# Nanobody variants against a Caulobacter DUF2188 domain protein

Target, a DUF2188 domain-containing protein from Caulobacter (possibly one domain of it): MFRYLVFPASDGWRVRLENDDRSLRFDTLQSAERRARWLSMRAAVQGAESEILLLDDAGATVGRWRGERYESLRPFIVVAA

Starting nanobody, numbered sequentially along the chain: QVKLEESGGGLVQAGGSLRLSCAASGRTSSLDFGGWFRQTPGKERELVAAIYLNDGRSHYADSVKGRFTISRDNAKSTVYLQMNSLKPEDTAVYYCAADGEYSETMYWGPGTQVTVSS

Predicted complex (target, then binder):
């Protein structure tokens, strides 16, 4: 299983493979996501499963791609008393 | 430096076929992976098909499986997309893309229009 992380950084957005210190920098979330989906397709062509995790500033997963499917994982806002 | 150029787009009736070509020039020995994206007005660019240039292993988006075939001819540094049983919803600008493993740069062609009429 290849897991790609898409995350905000001080210089824009970055994509890296989980457990790899190297990352690619992008100006926008859209370009970062597009590159991550391309990398996921390389894995699929090799017969490997992969997923893409979108992270927020705190490192929490707020979205996930598996193949062509996107799943929002953002918590809904709970109005506390 | 790599340059990609698509050809073979055009107007075709639903149920028809087209074959797109993507010719690579320049430092093509750095490439090991190629593919096709498409974009319709008002939508995000979507991945259509991809192929490993070394051995031809390939993968397809669900929407095109069984209708489209990606292939390559390494002697010509060219990737092909055979599109059969075309539907109006296949109408898009088709972009060729390619890179090498761990490449910082993903190369793109300028795109070719495919229009499928009913």
């Amino acid at each position: 299983m290849f897991r790609y992380l898409v995350f905000p950084a001080s210089d824009g957005w970055r994509v890296r493979l989980e457990n790899d210190d190297r990352s690619l920098r992008f100006d926008t979330l859209q370009s970062a996501e597009r590159r991550a989906r391309w990398l996921s397709m390389r894995a699929a062509v090799q017969g490997a499963e992969s997923e893409i995790l979108l992270l927020d500033d705190a490192g929490a997963t707020v979205g996930r791609w598996r193949g062509e499917r996107y799943e929002s994982l953002r918590p809904f806002i709970v109005v506390a008393a | 430096q790599v340059k990609l150029e698509e050809s073979g787009g055009g107007l075709v009736q639903a149920g028809g076929s087209l074959r797109l070509s993507c010719a690579a020039s320049g430092r093509t020995s750095s490439l090991d992976f190629g593919g096709w994206f498409r974009q319709t007005p008002g939508k995000e660019r979507e991945l259509v098909a991809a192929i490993y240039l070394n051995d031809g292993r390939s993968h397809y988006a669900d929407s095109v499986k069984g209708r489209f075939t990606i292939s390559r001819d390494n002697a010509k540094s060219t990737v092909y997309l055979q599109m059969n049983s075309l539907k109006p919803e296949d109408t898009a600008v088709y972009y060729c893309a390619a890179d090498g493993e761990y490449s910082e740069t993903m190369y793109w062609g300028p795109g070719t229009q495919v229009t499928v009429s009913s």

Everything reported here, structures and outcomes alike, was computed from predicted models and how their binding interfaces scored; nothing was measured.

## CDR1 position 33 and the end of CDR3

The first variant carried the substitution F33Q in CDR1, and its modelled interface deteriorated. In the starting design, the binder's F33 lay against four target residues: W38, M41, R42 and V45. The model did not place the variant with confidence, so Q33's own contacts could not be read. A likely reason is that glutamine, polar and without a ring, was a poor replacement for an aromatic side chain among these neighbors. The starting design remained the incumbent.

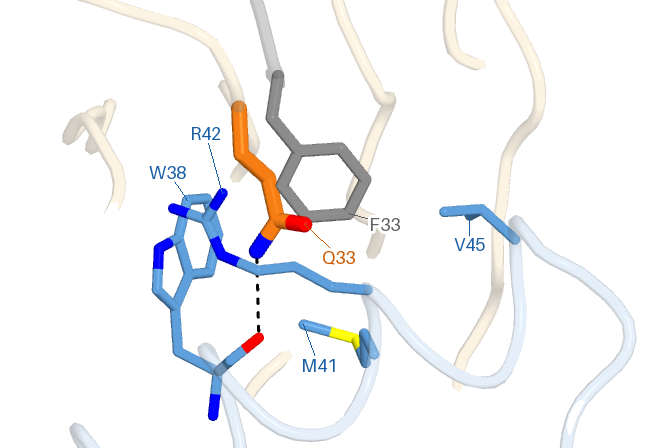
Close-up of F33Q with the target's W38, M41, R42 and V45; the old side chain is gray, the new one orange and the target's residues blue. In every panel, a dashed line is a polar contact in that particular model; the text counts only contacts that most of the models share.

The next variant made the substitution T105V, late in CDR3, and the modelled interface held level. The binder's T105 had only grazed the target's R35, and V105 did the same. Exchanging a small polar side chain for a similarly sized nonpolar one probably mattered little where there was so little contact to alter. The incumbent stayed in place.

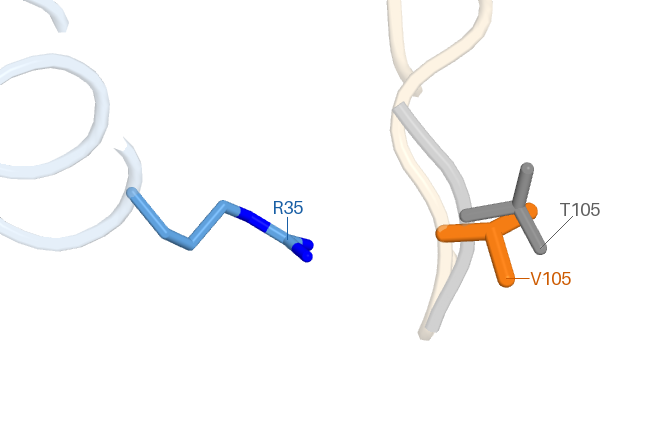
Close-up of T105V in the binder and R35 in the target.

Y102L, also in CDR3, came next, and again the modelled interface was essentially unchanged. Neither Y102 nor L102 kept a lasting contact with the target. Losing an aromatic ring and its hydroxyl therefore removed nothing visible from the interface, which probably explains the flat result. The substitution was not carried forward.

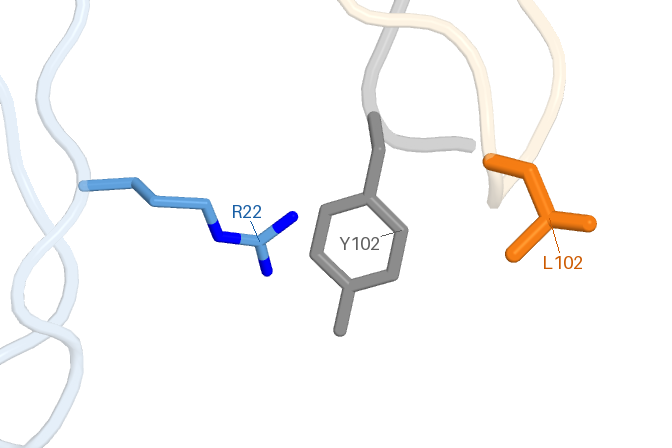
Close-up of Y102L in the binder, with R22 of the target.

Another variant returned to CDR1 with F33V, and the modelled interface deteriorated. The incumbent still had F33 packed against the target's W38, M41, R42 and V45. Valine is nonpolar, as phenylalanine is, but it is smaller and has no ring. Its placement was too uncertain to show which contacts survived. The result suggests that greasiness alone was not enough at position 33, and that an aromatic side chain suited this patch better. F33 was retained.

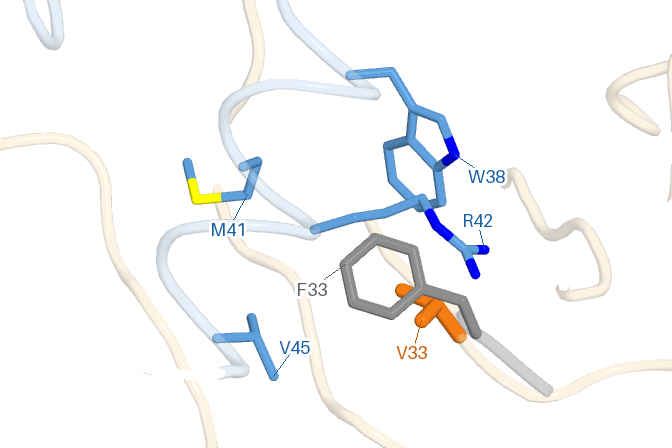
Close-up of F33V with the target's W38, M41, R42 and V45.

## CDR3 position 99 and the CDR2 loop

The substitution D99L in CDR3 followed, and the modelled interface deteriorated severely. In the incumbent, the binder's D99 formed salt bridges with the target's R35 and R42, and it both hydrogen-bonded to and packed against W38. Leucine has no charge with which to answer two arginines, and that loss is the probable cause. The variant's pose was not predicted reliably, so L99's contacts remained unknown. The incumbent kept D99.

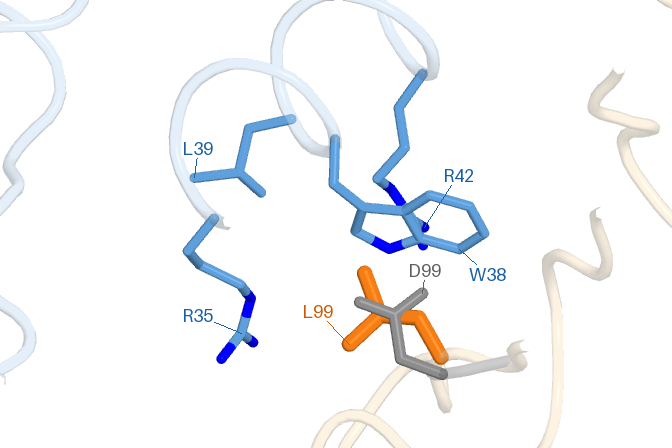
Close-up of D99L, with the variant laid onto the earlier design's pose, and the target's R35, W38, L39 and R42.

One variant combined three substitutions, A50W and R57Y in CDR2 with S103D in CDR3, and its modelled interface deteriorated. Before the change, the binder's A50 lightly touched the target's M41 and V45, R57 lightly touched V45 and Q46, and the backbone of S103 hydrogen-bonded to R35. No dependable pose emerged for the triple variant. The added bulk of W50 may have been hard to fit, but the three changes came together and none could be singled out. All three were dropped.

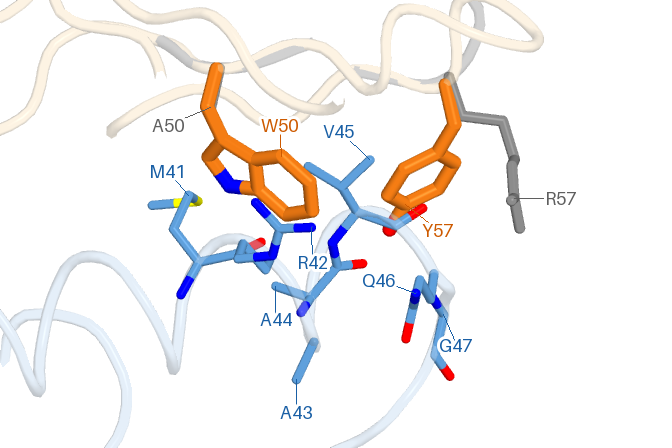
Close-up of A50W and R57Y, with the variant laid onto the earlier design's pose, and the target's M41 through G47.

## CDR1 position 34 and CDR2 position 52

G34S in CDR1 was the next substitution, and it left the modelled interface about where it was. The binder's G34 made slight contact with the target's W38, and S34 made the same slight contact. Serine adds only a small polar group, apparently too little to matter here. The incumbent was unchanged.

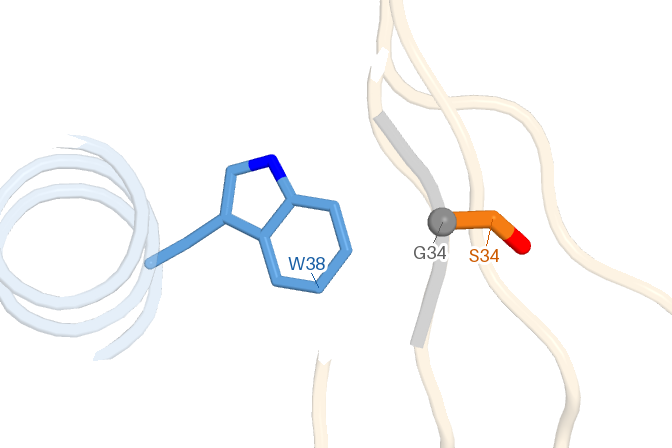
Close-up of G34S in the binder and W38 in the target.

The next variant replaced a CDR2 tyrosine through Y52M, and the modelled interface improved. The binder's Y52 had packed against the target's V45 and Q46 and hydrogen-bonded to Q46. M52 kept only the packing on V45, so the gain came despite a shorter list of contacts. One possible reading is that a nonpolar side chain suited the nonpolar V45 better, although the contacts alone do not establish this. The variant became the incumbent, and M52 was carried forward.

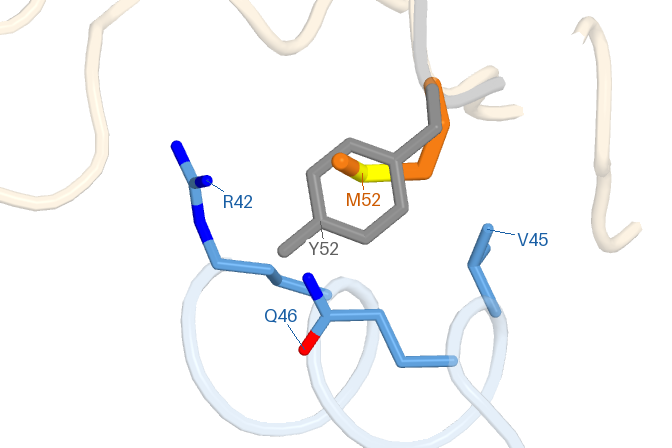
Close-up of Y52M with the target's R42, V45 and Q46.

## CDR3 position 106 and the CDR1 loop

M106I, near the end of CDR3, was tried on the new incumbent, and the modelled interface deteriorated severely. Both M106 and I106 packed against the target's R35 and W38, so the direct contacts looked the same. The differences lay in the framework: the binder's F37 no longer packed on R34, while E44 lost its salt bridge with R34 and its packing on Q30. Isoleucine's branched shape may have disturbed the way the neighboring surfaces met. M106 was kept.

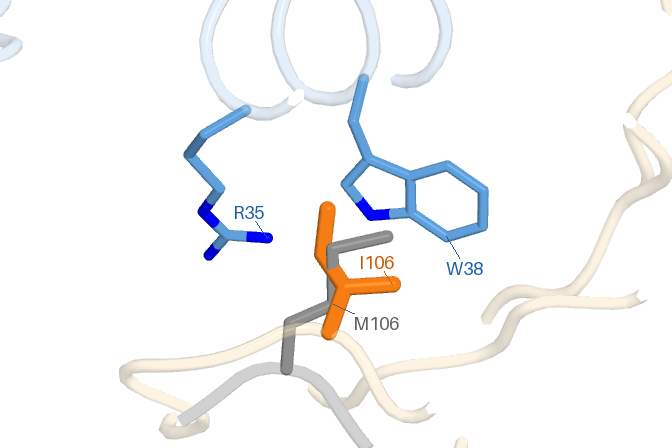
Close-up of M106I in the binder, with R35 and W38 of the target.

G34W then placed a large aromatic side chain in CDR1, and the modelled interface showed no real change. Like G34, W34 only brushed the target's W38. Elsewhere, the side chain of the binder's R57 gained a hydrogen bond to the backbone of V45, while D62 stopped packing on E68 and A97 stopped packing on W38. These gains and losses may have offset one another. G34 stayed in the incumbent.

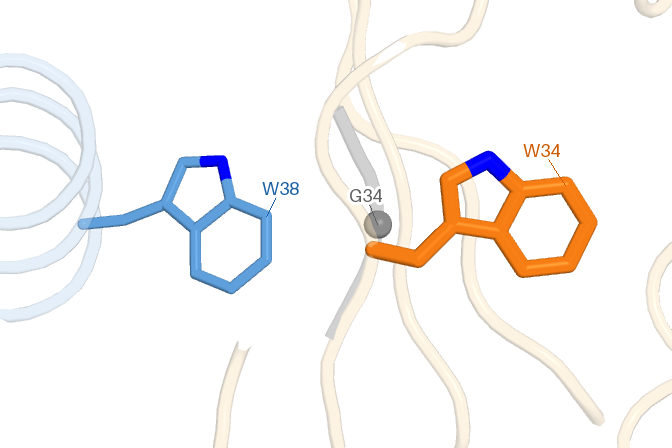
Close-up of G34W in the binder and W38 in the target.

At position 33, the next variant carried F33Y, and the modelled interface improved greatly. Y33 still packed against the target's W38 and R42. It no longer packed on M41 or V45, but it gained a hydrogen bond to Q46. Around it, the binder's A50 began packing on W38, D99 on R42, and the backbone of E101 hydrogen-bonded to R42. In exchange, D32 lost its salt bridge with R42, M52 its packing on V45, and A97 its packing on W38. Tyrosine keeps phenylalanine's ring and adds a polar hydroxyl, which probably suited a site where W38 lies close to the polar Q46. This variant became the incumbent.

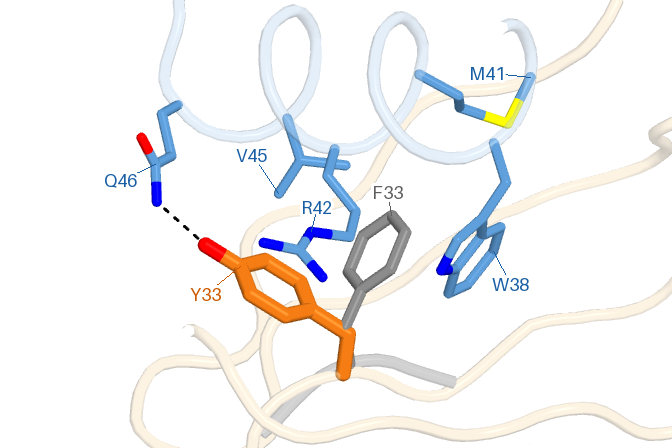
Close-up of F33Y with the target's W38, M41, R42, V45 and Q46.

Y33I was tested against that incumbent, and the modelled interface deteriorated severely. I33 still packed on the target's W38 and R42, but the hydrogen bond to Q46 was gone. The binder's D32 regained its salt bridge with R42, M52 its packing on V45, and A97 its packing on W38. Meanwhile, F37 stopped packing on R34, A50 on W38, and D99 on R42. The recovered contacts did not make up for the change. Isoleucine has neither a ring nor a polar group, and the loss of both is a plausible reason. Y33 remained.

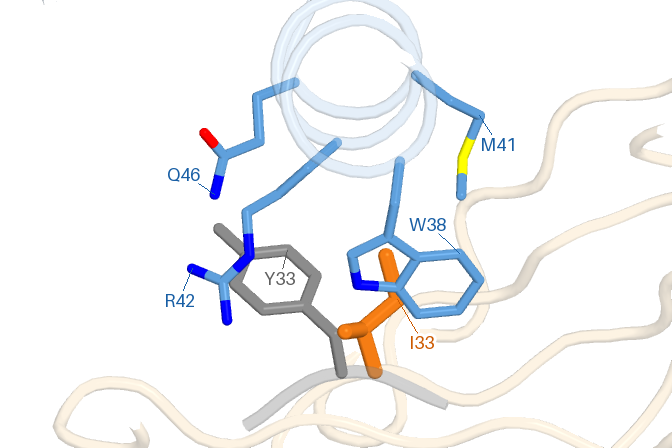
Close-up of Y33I with the target's W38, M41, R42 and Q46.

## CDR2 position 59 and the joined CDR1 and CDR2 changes

The substitution H59I, at the end of CDR2, came next, and the modelled interface deteriorated severely. H59 had packed against the target's M41, A44 and V45, and I59 packed against the same three. The listed contacts therefore do not explain the drop. Isoleucine is nonpolar and lacks histidine's aromatic ring, but nothing in the model showed which difference counted. H59 was kept.

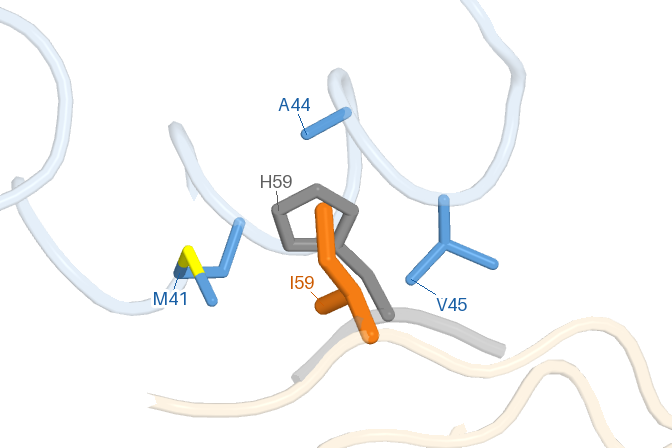
Close-up of H59I with the target's M41, A44 and V45.

A variant with three substitutions, D32H and Y33W in CDR1 and M52L in CDR2, followed, and the modelled interface improved. At position 33, tryptophan exchanged the hydrogen bond to the target's Q46 for packing on Q46 and V45, while still packing on W38 and R42. The binder's residue 32 had no lasting target contact before or after, and residue 52 touched V45 and Q46 only lightly in both designs. S103 gained hydrogen bonds to R35 through both its backbone and its side chain. Three packing contacts disappeared: the binder's R45 on R34, D99 on R42, and E104 on L24. The broader aromatic surface of W33 may have helped, but the joint change leaves its share unproven. The variant became the incumbent, carrying H32, W33 and L52 forward.

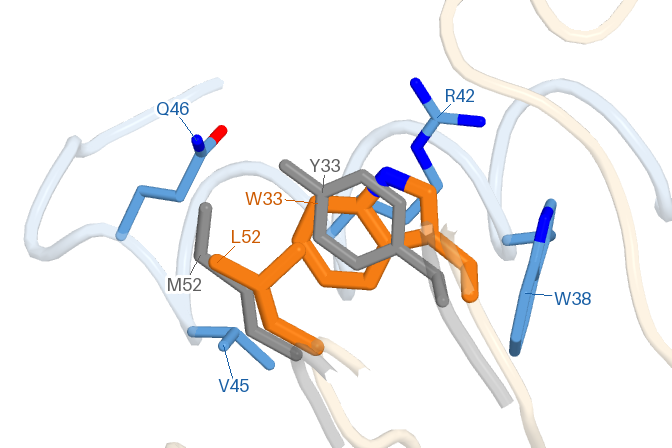
Close-up of Y33W and M52L with the target's W38, R42, V45 and Q46.

## CDR3 position 99 and CDR1 position 35

D99L was tried again, now on the newer incumbent, and the modelled interface deteriorated severely. Here the binder's D99 formed a salt bridge with the target's R42 and both hydrogen-bonded to and packed against W38. The model gave no trustworthy placement for L99. As before, an uncharged side chain probably could not replace the aspartate beside an arginine. D99 stayed.

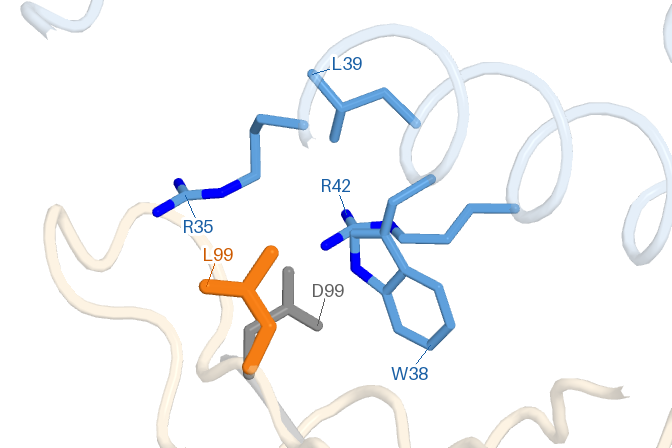
Close-up of D99L, with the variant laid onto the earlier design's pose, and the target's R35, W38, L39 and R42.

Another variant joined G35K in CDR1, S58K in CDR2 and D99G in CDR3, and its modelled interface deteriorated severely. The binder's G35 had lightly touched the target's W38 and S58 had lightly touched V45, while D99 held its contacts with W38 and R42. The resulting pose was too uncertain to interpret. Two added positive charges and one lost negative charge seem ill-suited to an arginine-rich surface, although the separate effects cannot be told apart. None of the three was adopted.

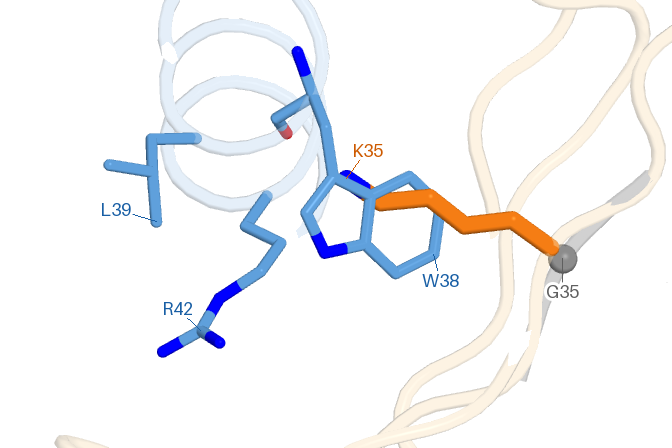
Close-up of G35K, with the variant laid onto the earlier design's pose, and the target's W38, L39 and R42.

D99A was then made alone, and the modelled interface deteriorated severely. Alanine is small and uncharged, so it could not keep the salt bridge to the target's R42 that D99 had made. Its own contacts could not be read with confidence. Because the larger leucine had also failed to substitute, the missing charge is a likelier explanation than size alone. The incumbent stood.

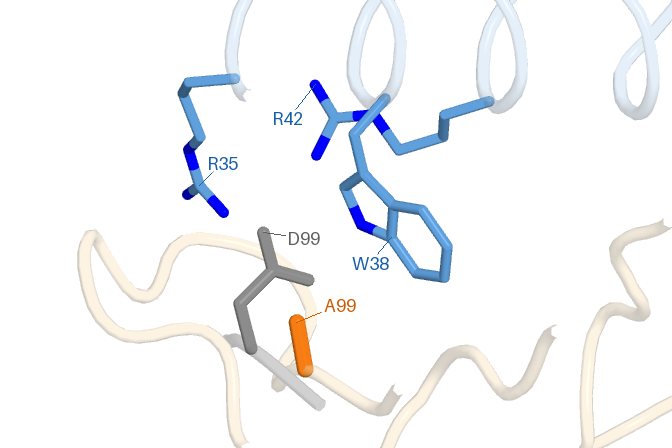
Close-up of D99A with the target's R35, W38 and R42.

The best design overall was therefore the one carrying D32H, F33W and Y52L relative to the start, and its modelled interface was greatly improved over the starting design's.

Final design: QVKLEESGGGLVQAGGSLRLSCAASGRTSSLHWGGWFRQTPGKERELVAAILLNDGRSHYADSVKGRFTISRDNAKSTVYLQMNSLKPEDTAVYYCAADGEYSETMYWGPGTQVTVSS

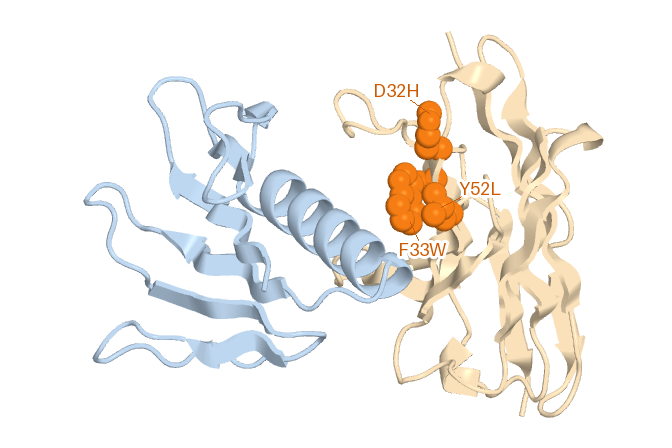
The whole final complex, with the target in pale blue, the binder in pale orange, and the side chains that differ from the start as orange spheres.

## What this target wants from a binder

The predictions favor a binder that covers the target's helical surface around W38 and R42, with V45 and Q46 alongside. Binder position 33 called for an aromatic side chain: tyrosine outdid phenylalanine, and tryptophan did well within a joint change, whereas glutamine, valine and isoleucine all did worse. Position 99 called for aspartate. Leucine and alanine each failed there, and glycine failed in company with two added lysines.

At position 52, methionine was favored over tyrosine, and leucine was acceptable in the joint change, so a nonpolar side chain looks suitable. H59 and M106 are best left alone on present evidence. Isoleucine kept the direct contacts at both positions yet was strongly disfavored, a reminder that a matching contact list does not guarantee an equal interface.

Positions 34, 102 and 105 tolerated the changes tried and offered little gain. Bulk at position 50 and added positive charge at 35 and 58 deserve caution, though each was tested only in combination. The final model also relied on the binder's F37, E44, L47 and W108, and on backbone hydrogen bonds from G100, E101 and S103. Preserving these is sensible, but apart from S103D, which was tried only within a triple change, they were not tested by substitution.